Biochemist: What surface of the target does this nanobody cover?

Structural biologist: A mostly helical face of a DUF4224 domain-containing protein from Rhodobacterales, where aromatic side chains lie among charged ones. All the structures and binding outcomes here come from computation rather than measurement.

Biochemist: The target sequence is: MAQGICRMTPVEVPVLELLMREREKALSPREWKFRLAGYGYEIRDVAGRQMVTKLPENTDLGFLPAQGC

The starting nanobody is: DVQLVESGGGLVQAGGSLRLSCAASGFTSGFSQMYWGRQAPGKGREWVSGINVITGYTAYASSVKGRFTISRDNAKNTLYLQMNNLKPEDTALYYCVKDAILYDSSGNPIGSFSYWGQGTQVTVSS

In silico complex, binder last:
Amino acid sequence: MAQGICRMTPVEVPVLELLMREREKALSPREWKFRLAGYGYEIRDVAGRQMVTKLPENTDLGFLPAQGC
Amino acid sequence: DVQLVESGGGLVQAGGSLRLSCAASGFTSGFSQMYWGRQAPGKGREWVSGINVITGYTAYASSVKGRFTISRDNAKNTLYLQMNNLKPEDTALYYCVKDAILYDSSGNPIGSFSYWGQGTQVTVSS
């Protein structure tokens, strides 16, 4: 059951909008992650979901939306 | 104002090496992300390699990893791309880009503005 995945704390909307806008600019996932690092964000895979982390403190900000939720 | 001027392009035989330079001028505290892109005639743009000039984090496109090395000389405000084992498919106009991060009043990043160089041509013959 995917209940836990759908109830994981999502990243706040302003951060999500920035990350997705940068994804549209990027020509590849590698460029996107590079661009995010410039903003101080890192993407980690956690149990099949993408966690957004704030650098350098490594503070977890929440998950990106999963398909199917 | 930020100015980006690329140099070091030219004609080289396959297997050869070139070192591209991108001289940046203009003084901003937002000088944190720079990258090289390239565009071959009749093809779309390709992101090649980037560096965060504060943290030193680097990244490479899979097509160039192991052959190209990005670096920066902070004292000279110059970005470099060392290109080794060049192949004909590396033929392209190479350009550097600087992203200036935009922040809100609370210090949160909200976007970026990009500065572009004019590019330097690299031609790799067989």
């Amino acid at each position: 059951m995917a209940q836990g995945i759908c109830r994981m704390t999502p990243v706040e909307v302003p951060v999500l909008e920035l990350l997705m806008r940068e994804r549209e600019k990027a020509l590849s996932p590698r460029e996107w992650k590079f661009r995010l690092a410039g903003y101080g964000y890192e993407i980690r895979d956690v149990a099949g979901r993408q966690m957004v982390t704030k650098l350098p403190e490594n503070t977890d900000l929440g998950f990106l939306p999963a398909q199917g939720c | 104002d930020v100015q980006l001027v690329e140099s070091g392009g030219g004609l080289v035989q396959a297997g050869g090496s070139l070192r591209l330079s991108c001289a940046a001028s203009g003084f901003t505290s937002g000088f944190s992300q720079m990258y090289w892109g390239r565009q071959a005639p009749g093809k779309g743009r390709e992101w090649v390699s980037g560096i965060n000039v504060i943290t030193g984090y680097t990244a490479y496109a899979s097509s160039v990893k192991g052959r190209f090395t990005i670096s920066r000389d902070n004292a000279k405000n110059t970005l470099y791309l060392q290109m080794n084992n060049l192949k004909p498919e590396d033929t392209a106009l190479y350009y550097c880009v600087k992203d200036a991060i935009l922040y809100d009043s609370s210090g949160n990043p909200i976007g970026s503005f990009s500065y572009w160089g004019q590019g330097t041509q690299v031609t790799v013959s067989s």

How do they meet?

Structural biologist: Numbering runs sequentially along each chain, without an antibody scheme. The binder's CDR1, CDR2 and framework gather around the target's Phe34, while CDR3 reaches the target's Arg35 and Tyr39. Each round is compared with the template, the best design so far.

Biochemist: We begin with S112N in CDR3, where the binder's serine hydrogen-bonds to the target's Tyr39 through both side chain and backbone. What happens?

Structural biologist: The swap is computed to be about neutral, so the template stays. Asn112 keeps both kinds of bond and also reaches the target's Glu22. Another small polar residue can apparently do the same job, though the added bond brings no clear gain.

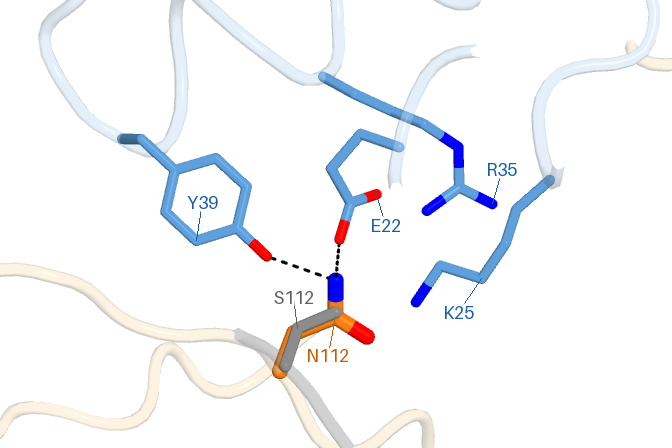
S112N near the target's Glu22, Lys25, Arg35 and Tyr39, with the old side chain gray, the new one orange and target residues blue. In every panel, a dashed line is a polar contact in that particular model; the description keeps to bonds found in a majority of the models.

Biochemist: What about P109A with S112F? The binder's Pro109, also in CDR3, rests against the target's Leu18, Tyr39 and Tyr41, and Ser112 bonds to Tyr39.

Structural biologist: The pair is disfavored by the calculation and set aside. No reliable binding arrangement emerges. Alanine offers less nonpolar surface and phenylalanine has no hydroxyl, but we cannot apportion the blame.

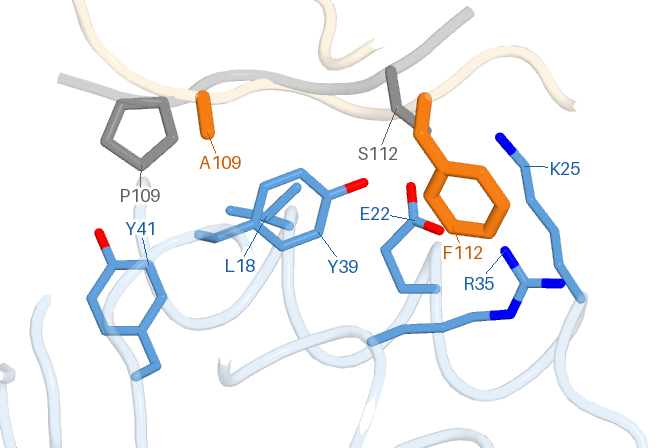
P109A and S112F with the target's Leu18, Glu22, Lys25, Arg35, Tyr39 and Tyr41.

Biochemist: And G50Y? The binder's Gly50, in CDR2, only grazes the target's Phe34.

Structural biologist: That is computed to be unfavorable, and glycine stays. The variant's placement is uncertain, but I suspect there is too little room beside Phe34 for another ring.

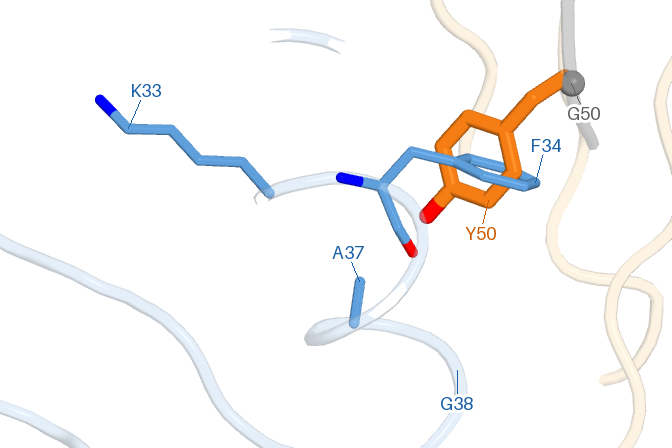
The G50Y variant laid onto the earlier design's pose, with the target's Lys33, Phe34, Ala37 and Gly38.

Biochemist: In CDR1, the binder's Gln33 lies against the target's Phe34 and Gly38 and hydrogen-bonds to the Phe34 backbone. How does Q33I fare?

Structural biologist: It is neither favored nor disfavored by the calculation, so we keep glutamine. Ile33 contacts the target's Phe34 and Arg35, giving up the hydrogen bond and Gly38. Nonpolar contact seems to compensate for those losses.

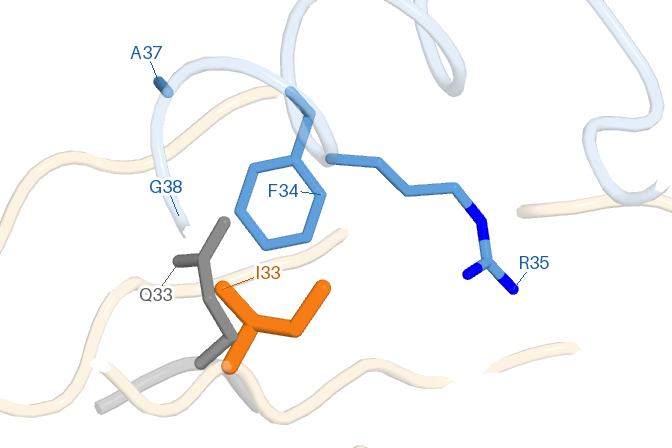
Q33I beside the target's Phe34, Arg35, Ala37 and Gly38.

Biochemist: Then Q33G, removing that side chain from Phe34 and Gly38 altogether?

Structural biologist: This one is disfavored, and the template is unchanged. The prediction settles on no dependable complex. Since isoleucine is tolerated, lost bulk or a looser backbone is a likelier cause than the missing hydrogen bond.

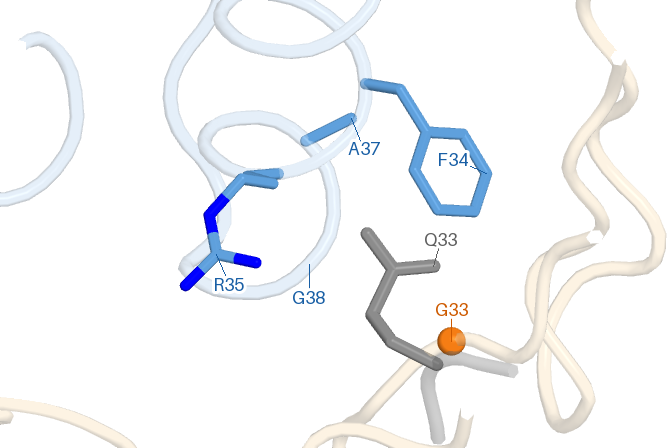
Q33G with the target's Phe34, Arg35, Ala37 and Gly38.

Biochemist: How about S112V, replacing the serine that bonds to the target's Tyr39?

Structural biologist: Valine is computed to be unfavorable and is dropped. Its contacts cannot be read with confidence. Unlike serine or asparagine, its side chain cannot hydrogen-bond, which may matter among the polar groups here.

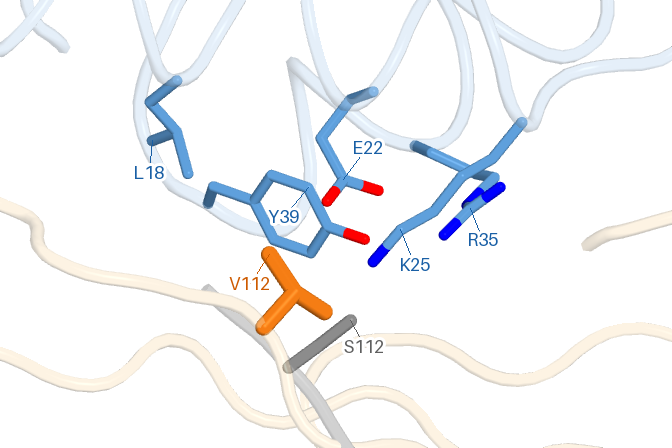
S112V amid the target's Leu18, Glu22, Lys25, Arg35 and Tyr39.

Biochemist: The binder's Asn52, in CDR2, just brushes the target's Phe34, Ala37 and Gly38. What does N52V do?

Structural biologist: It is favored by the calculation, and Val52 enters the template. Valine sits snugly against those same residues, probably because a compact hydrocarbon suits this nonpolar patch better than an amide. Meanwhile, the binder's Gln33 loses its bond to the Phe34 backbone and its packing against Gly38.

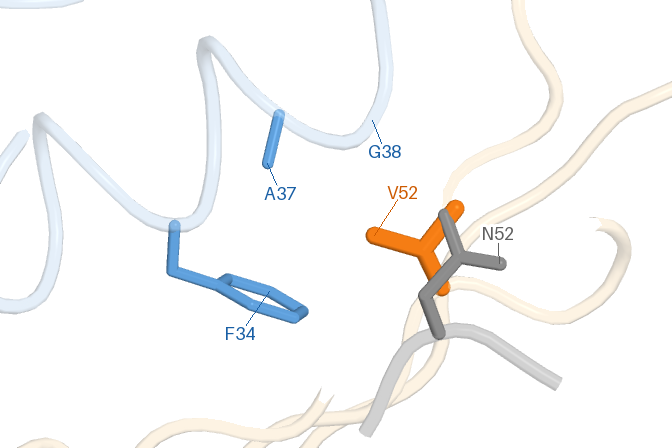
N52V facing the target's Phe34, Ala37 and Gly38.

Biochemist: Now P109N, at the proline nestled against the target's Leu18, Tyr39 and Tyr41?

Structural biologist: The swap is computed to be strongly unfavorable, so proline remains. There is no trustworthy pose to inspect. Proline's ring both restrains the loop and offers a nonpolar surface to the tyrosines, and asparagine presumably serves neither purpose well.

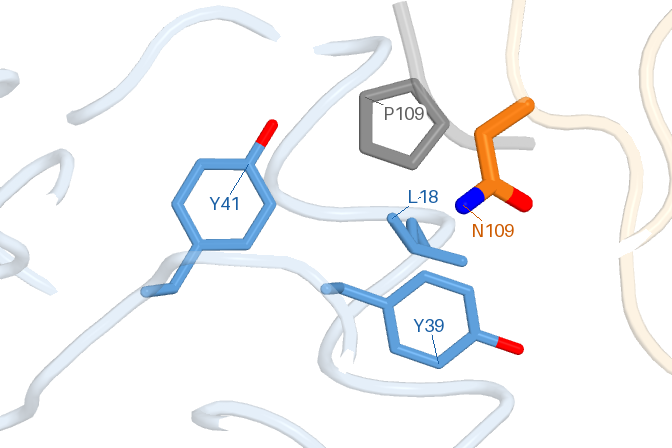
P109N with the target's Leu18, Tyr39 and Tyr41.

Biochemist: In this template, the binder's Gln33 touches the target's Phe34 and hydrogen-bonds to the Gly38 backbone. What of Q33M?

Structural biologist: Methionine is computed to be favorable and is carried forward alongside Val52. It lies across the target's Phe34, Arg35, Gly38 and Tyr39. Its flexible, unbranched chain probably follows this surface better than the shorter isoleucine, although that was tried before Val52 arrived.

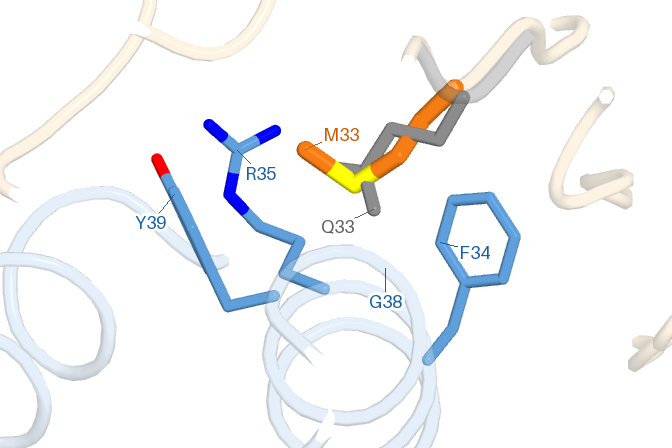
Q33M alongside the target's Phe34, Arg35, Gly38 and Tyr39.

Biochemist: Back to the binder's Ser112 and its bonds with Tyr39. What does S112I give?

Structural biologist: A change heavily disfavored by the calculation, so serine stays. The binder finds no convincing position on the target. As with valine, a branched nonpolar side chain seems ill suited to a place where serine and asparagine hydrogen-bond.

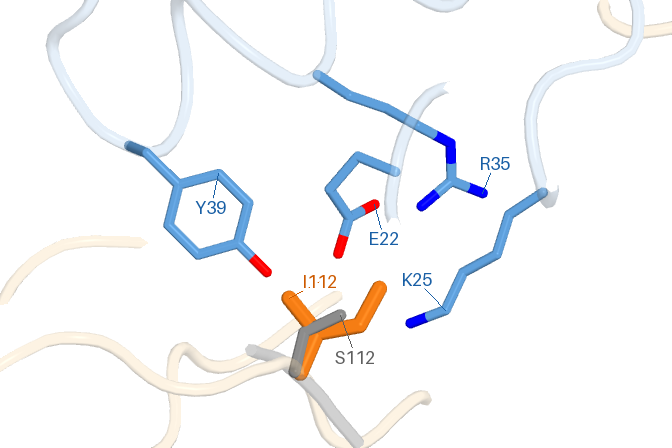
S112I with the target's Glu22, Lys25, Arg35 and Tyr39.

Biochemist: Next come I51L and V52F together in CDR2. The binder's Ile51 scarcely meets the target's Phe34, while Val52 sits against Phe34, Ala37 and Gly38.

Structural biologist: Together they are computed to be very unfavorable, and neither is kept. Leu51 remains marginal and Phe52 touches the same residues as valine. However, the binder's Tyr35 loses contact with Phe34, and its Tyr57 with Ala37. The larger ring may push its neighbors away, but this round alone cannot separate the swaps.

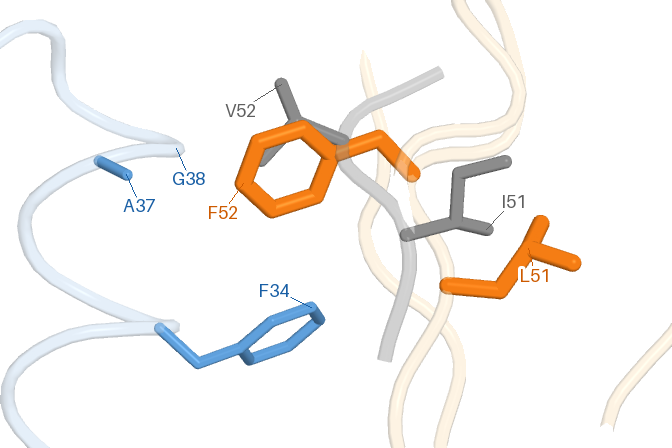
I51L and V52F near the target's Phe34, Ala37 and Gly38.

Biochemist: What about G50L, at the glycine that skims the target's Phe34?

Structural biologist: Leucine is strongly disfavored and discarded, with no credible docking predicted. Since tyrosine also fares poorly, the position may need to stay tiny, or may depend on glycine's backbone freedom.

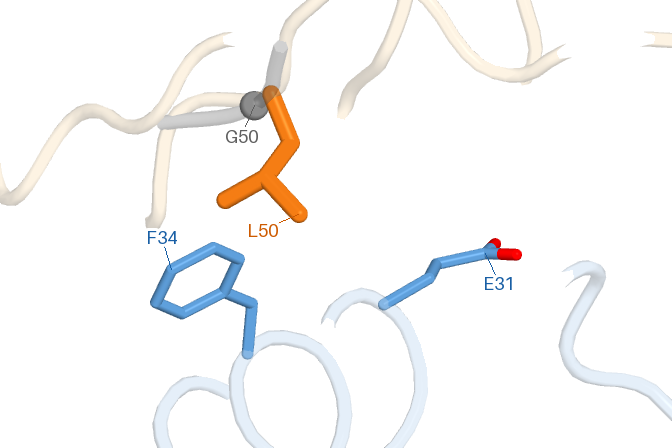
G50L beside the target's Glu31 and Phe34.

Biochemist: And I51L alone, where isoleucine has only that glancing contact with Phe34?

Structural biologist: It is computed to make essentially no difference, and Ile51 stays. Leucine is just as peripheral. That points to Phe52 as the main liability in the earlier pair, probably through its size.

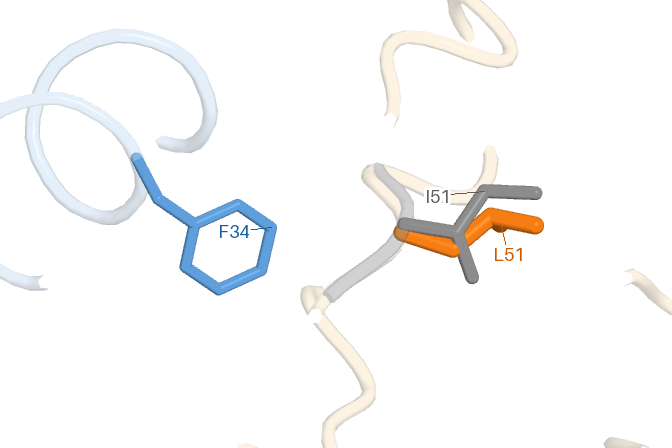
I51L with the target's Phe34.

Biochemist: The binder's Met33 spans the target's Phe34, Arg35, Gly38 and Tyr39. What happens with M33G?

Structural biologist: The calculation disfavors it, so methionine is retained. Gly33 is left with only a faint touch on Phe34. The binder's Ser112 gains hydrogen bonds to the target's Glu22 and Lys25, but these apparently cannot replace the lost packing.

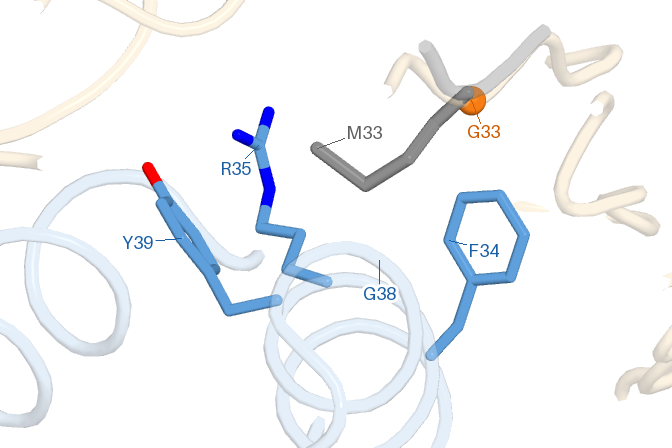
M33G with the target's Phe34, Arg35, Gly38 and Tyr39.

Biochemist: In CDR3, the binder's Ile101 leans on the target's Tyr39. How does I101Q compare?

Structural biologist: It is computed to be unfavorable, leaving isoleucine in place. Gln101 still contacts Tyr39 and adds a hydrogen bond to the target's Gly38 backbone, but the binder's Ser112 loses its bonds to Tyr39. The swap may shift the loop, costing more than the new bond provides.

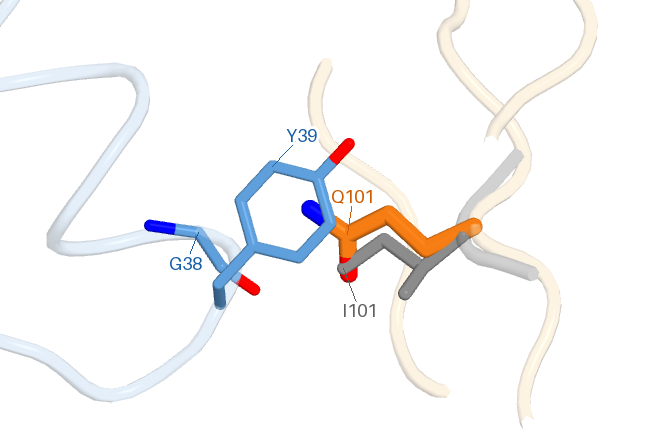
I101Q next to the target's Gly38 and Tyr39.

Biochemist: Consider M33Y, replacing the methionine that covers the target's Phe34, Arg35, Gly38 and Tyr39.

Structural biologist: Tyrosine is sharply disfavored by the calculation and is not adopted. It contacts Phe34 and Arg35 and hydrogen-bonds to that arginine, but loses Gly38 and Tyr39. Isoleucine misses those too without such a penalty, albeit in an earlier template, so the bulky, rigid ring is probably itself a poor fit.

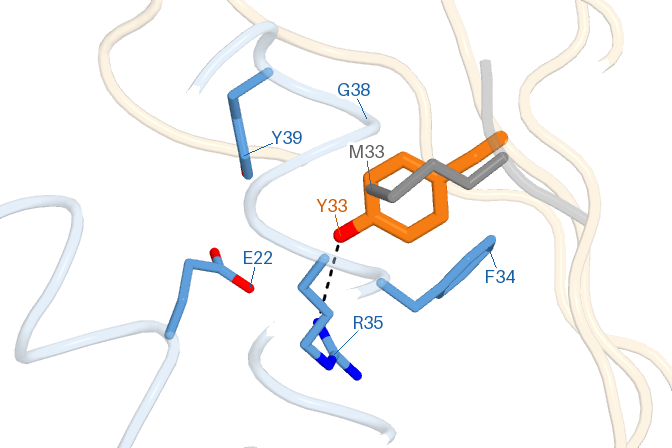
M33Y among the target's Glu22, Phe34, Arg35, Gly38 and Tyr39.

Biochemist: What about F31K with M34D in CDR1? The binder's Phe31 has no consistent contact with the target, and its Met34 hardly reaches the target's Phe34.

Structural biologist: The pair is favored by the calculation, and both join the template. Lys31 likewise makes no lasting contact, and Asp34 stays marginal. Elsewhere, the binder's Trp47 gains contact with the target's Leu27. The swapped residues' contacts do not explain the improvement, and neither swap can be credited alone.

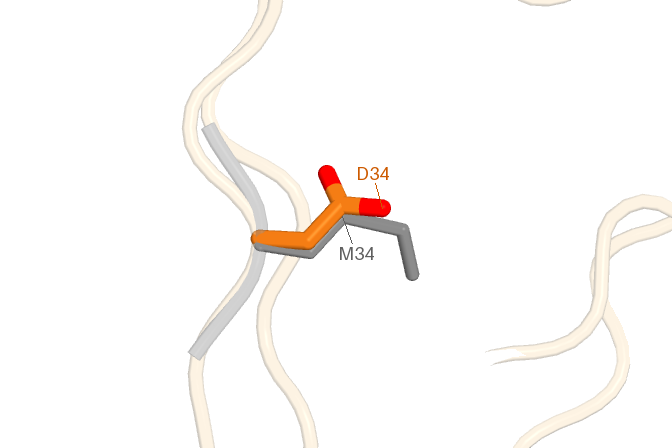
A close-up of M34D, with no target residue near enough to be drawn.

Biochemist: Which design comes out best overall?

Structural biologist: The one carrying F31K, Q33M, M34D and N52V. It is computed to be far more favorable than the start, with a confidently predicted interface.

Its sequence is: DVQLVESGGGLVQAGGSLRLSCAASGFTSGKSMDYWGRQAPGKGREWVSGIVVITGYTAYASSVKGRFTISRDNAKNTLYLQMNNLKPEDTALYYCVKDAILYDSSGNPIGSFSYWGQGTQVTVSS

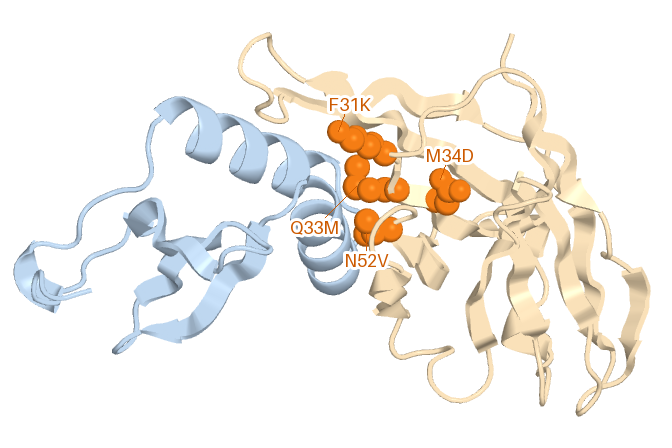
The whole final complex, with the target pale blue, the binder pale orange and side chains that differ from the start as orange spheres.

Biochemist: So what does this target want from a binder?

Structural biologist: The predictions favor a close, largely nonpolar fit around the target's Phe34, supplied by the binder's Met33, Tyr35, Trp47, Val52, Tyr57 and Ala59. Position 33 does best with a flexible hydrophobic chain, 52 with a compact one, and 50 with glycine. Around the target's Tyr39, they favor the binder's nonpolar Ile101 and Pro109, plus a small hydrogen-bonding residue at 112.

The modelled interface also includes a salt bridge from the binder's Asp99 to the target's Arg35, and backbone hydrogen bonds from its Tyr60 and Ile110 to the target's Arg30 and Arg21, respectively, though no swap tests these.

The predictions argue against bulk at binder position 50, aromatic rings at 33 and probably 52, glycine at 33, branched hydrophobes at 112, and polar amides at 101 or 109. Here they favor a well-fitting side chain over one that merely adds a hydrogen bond.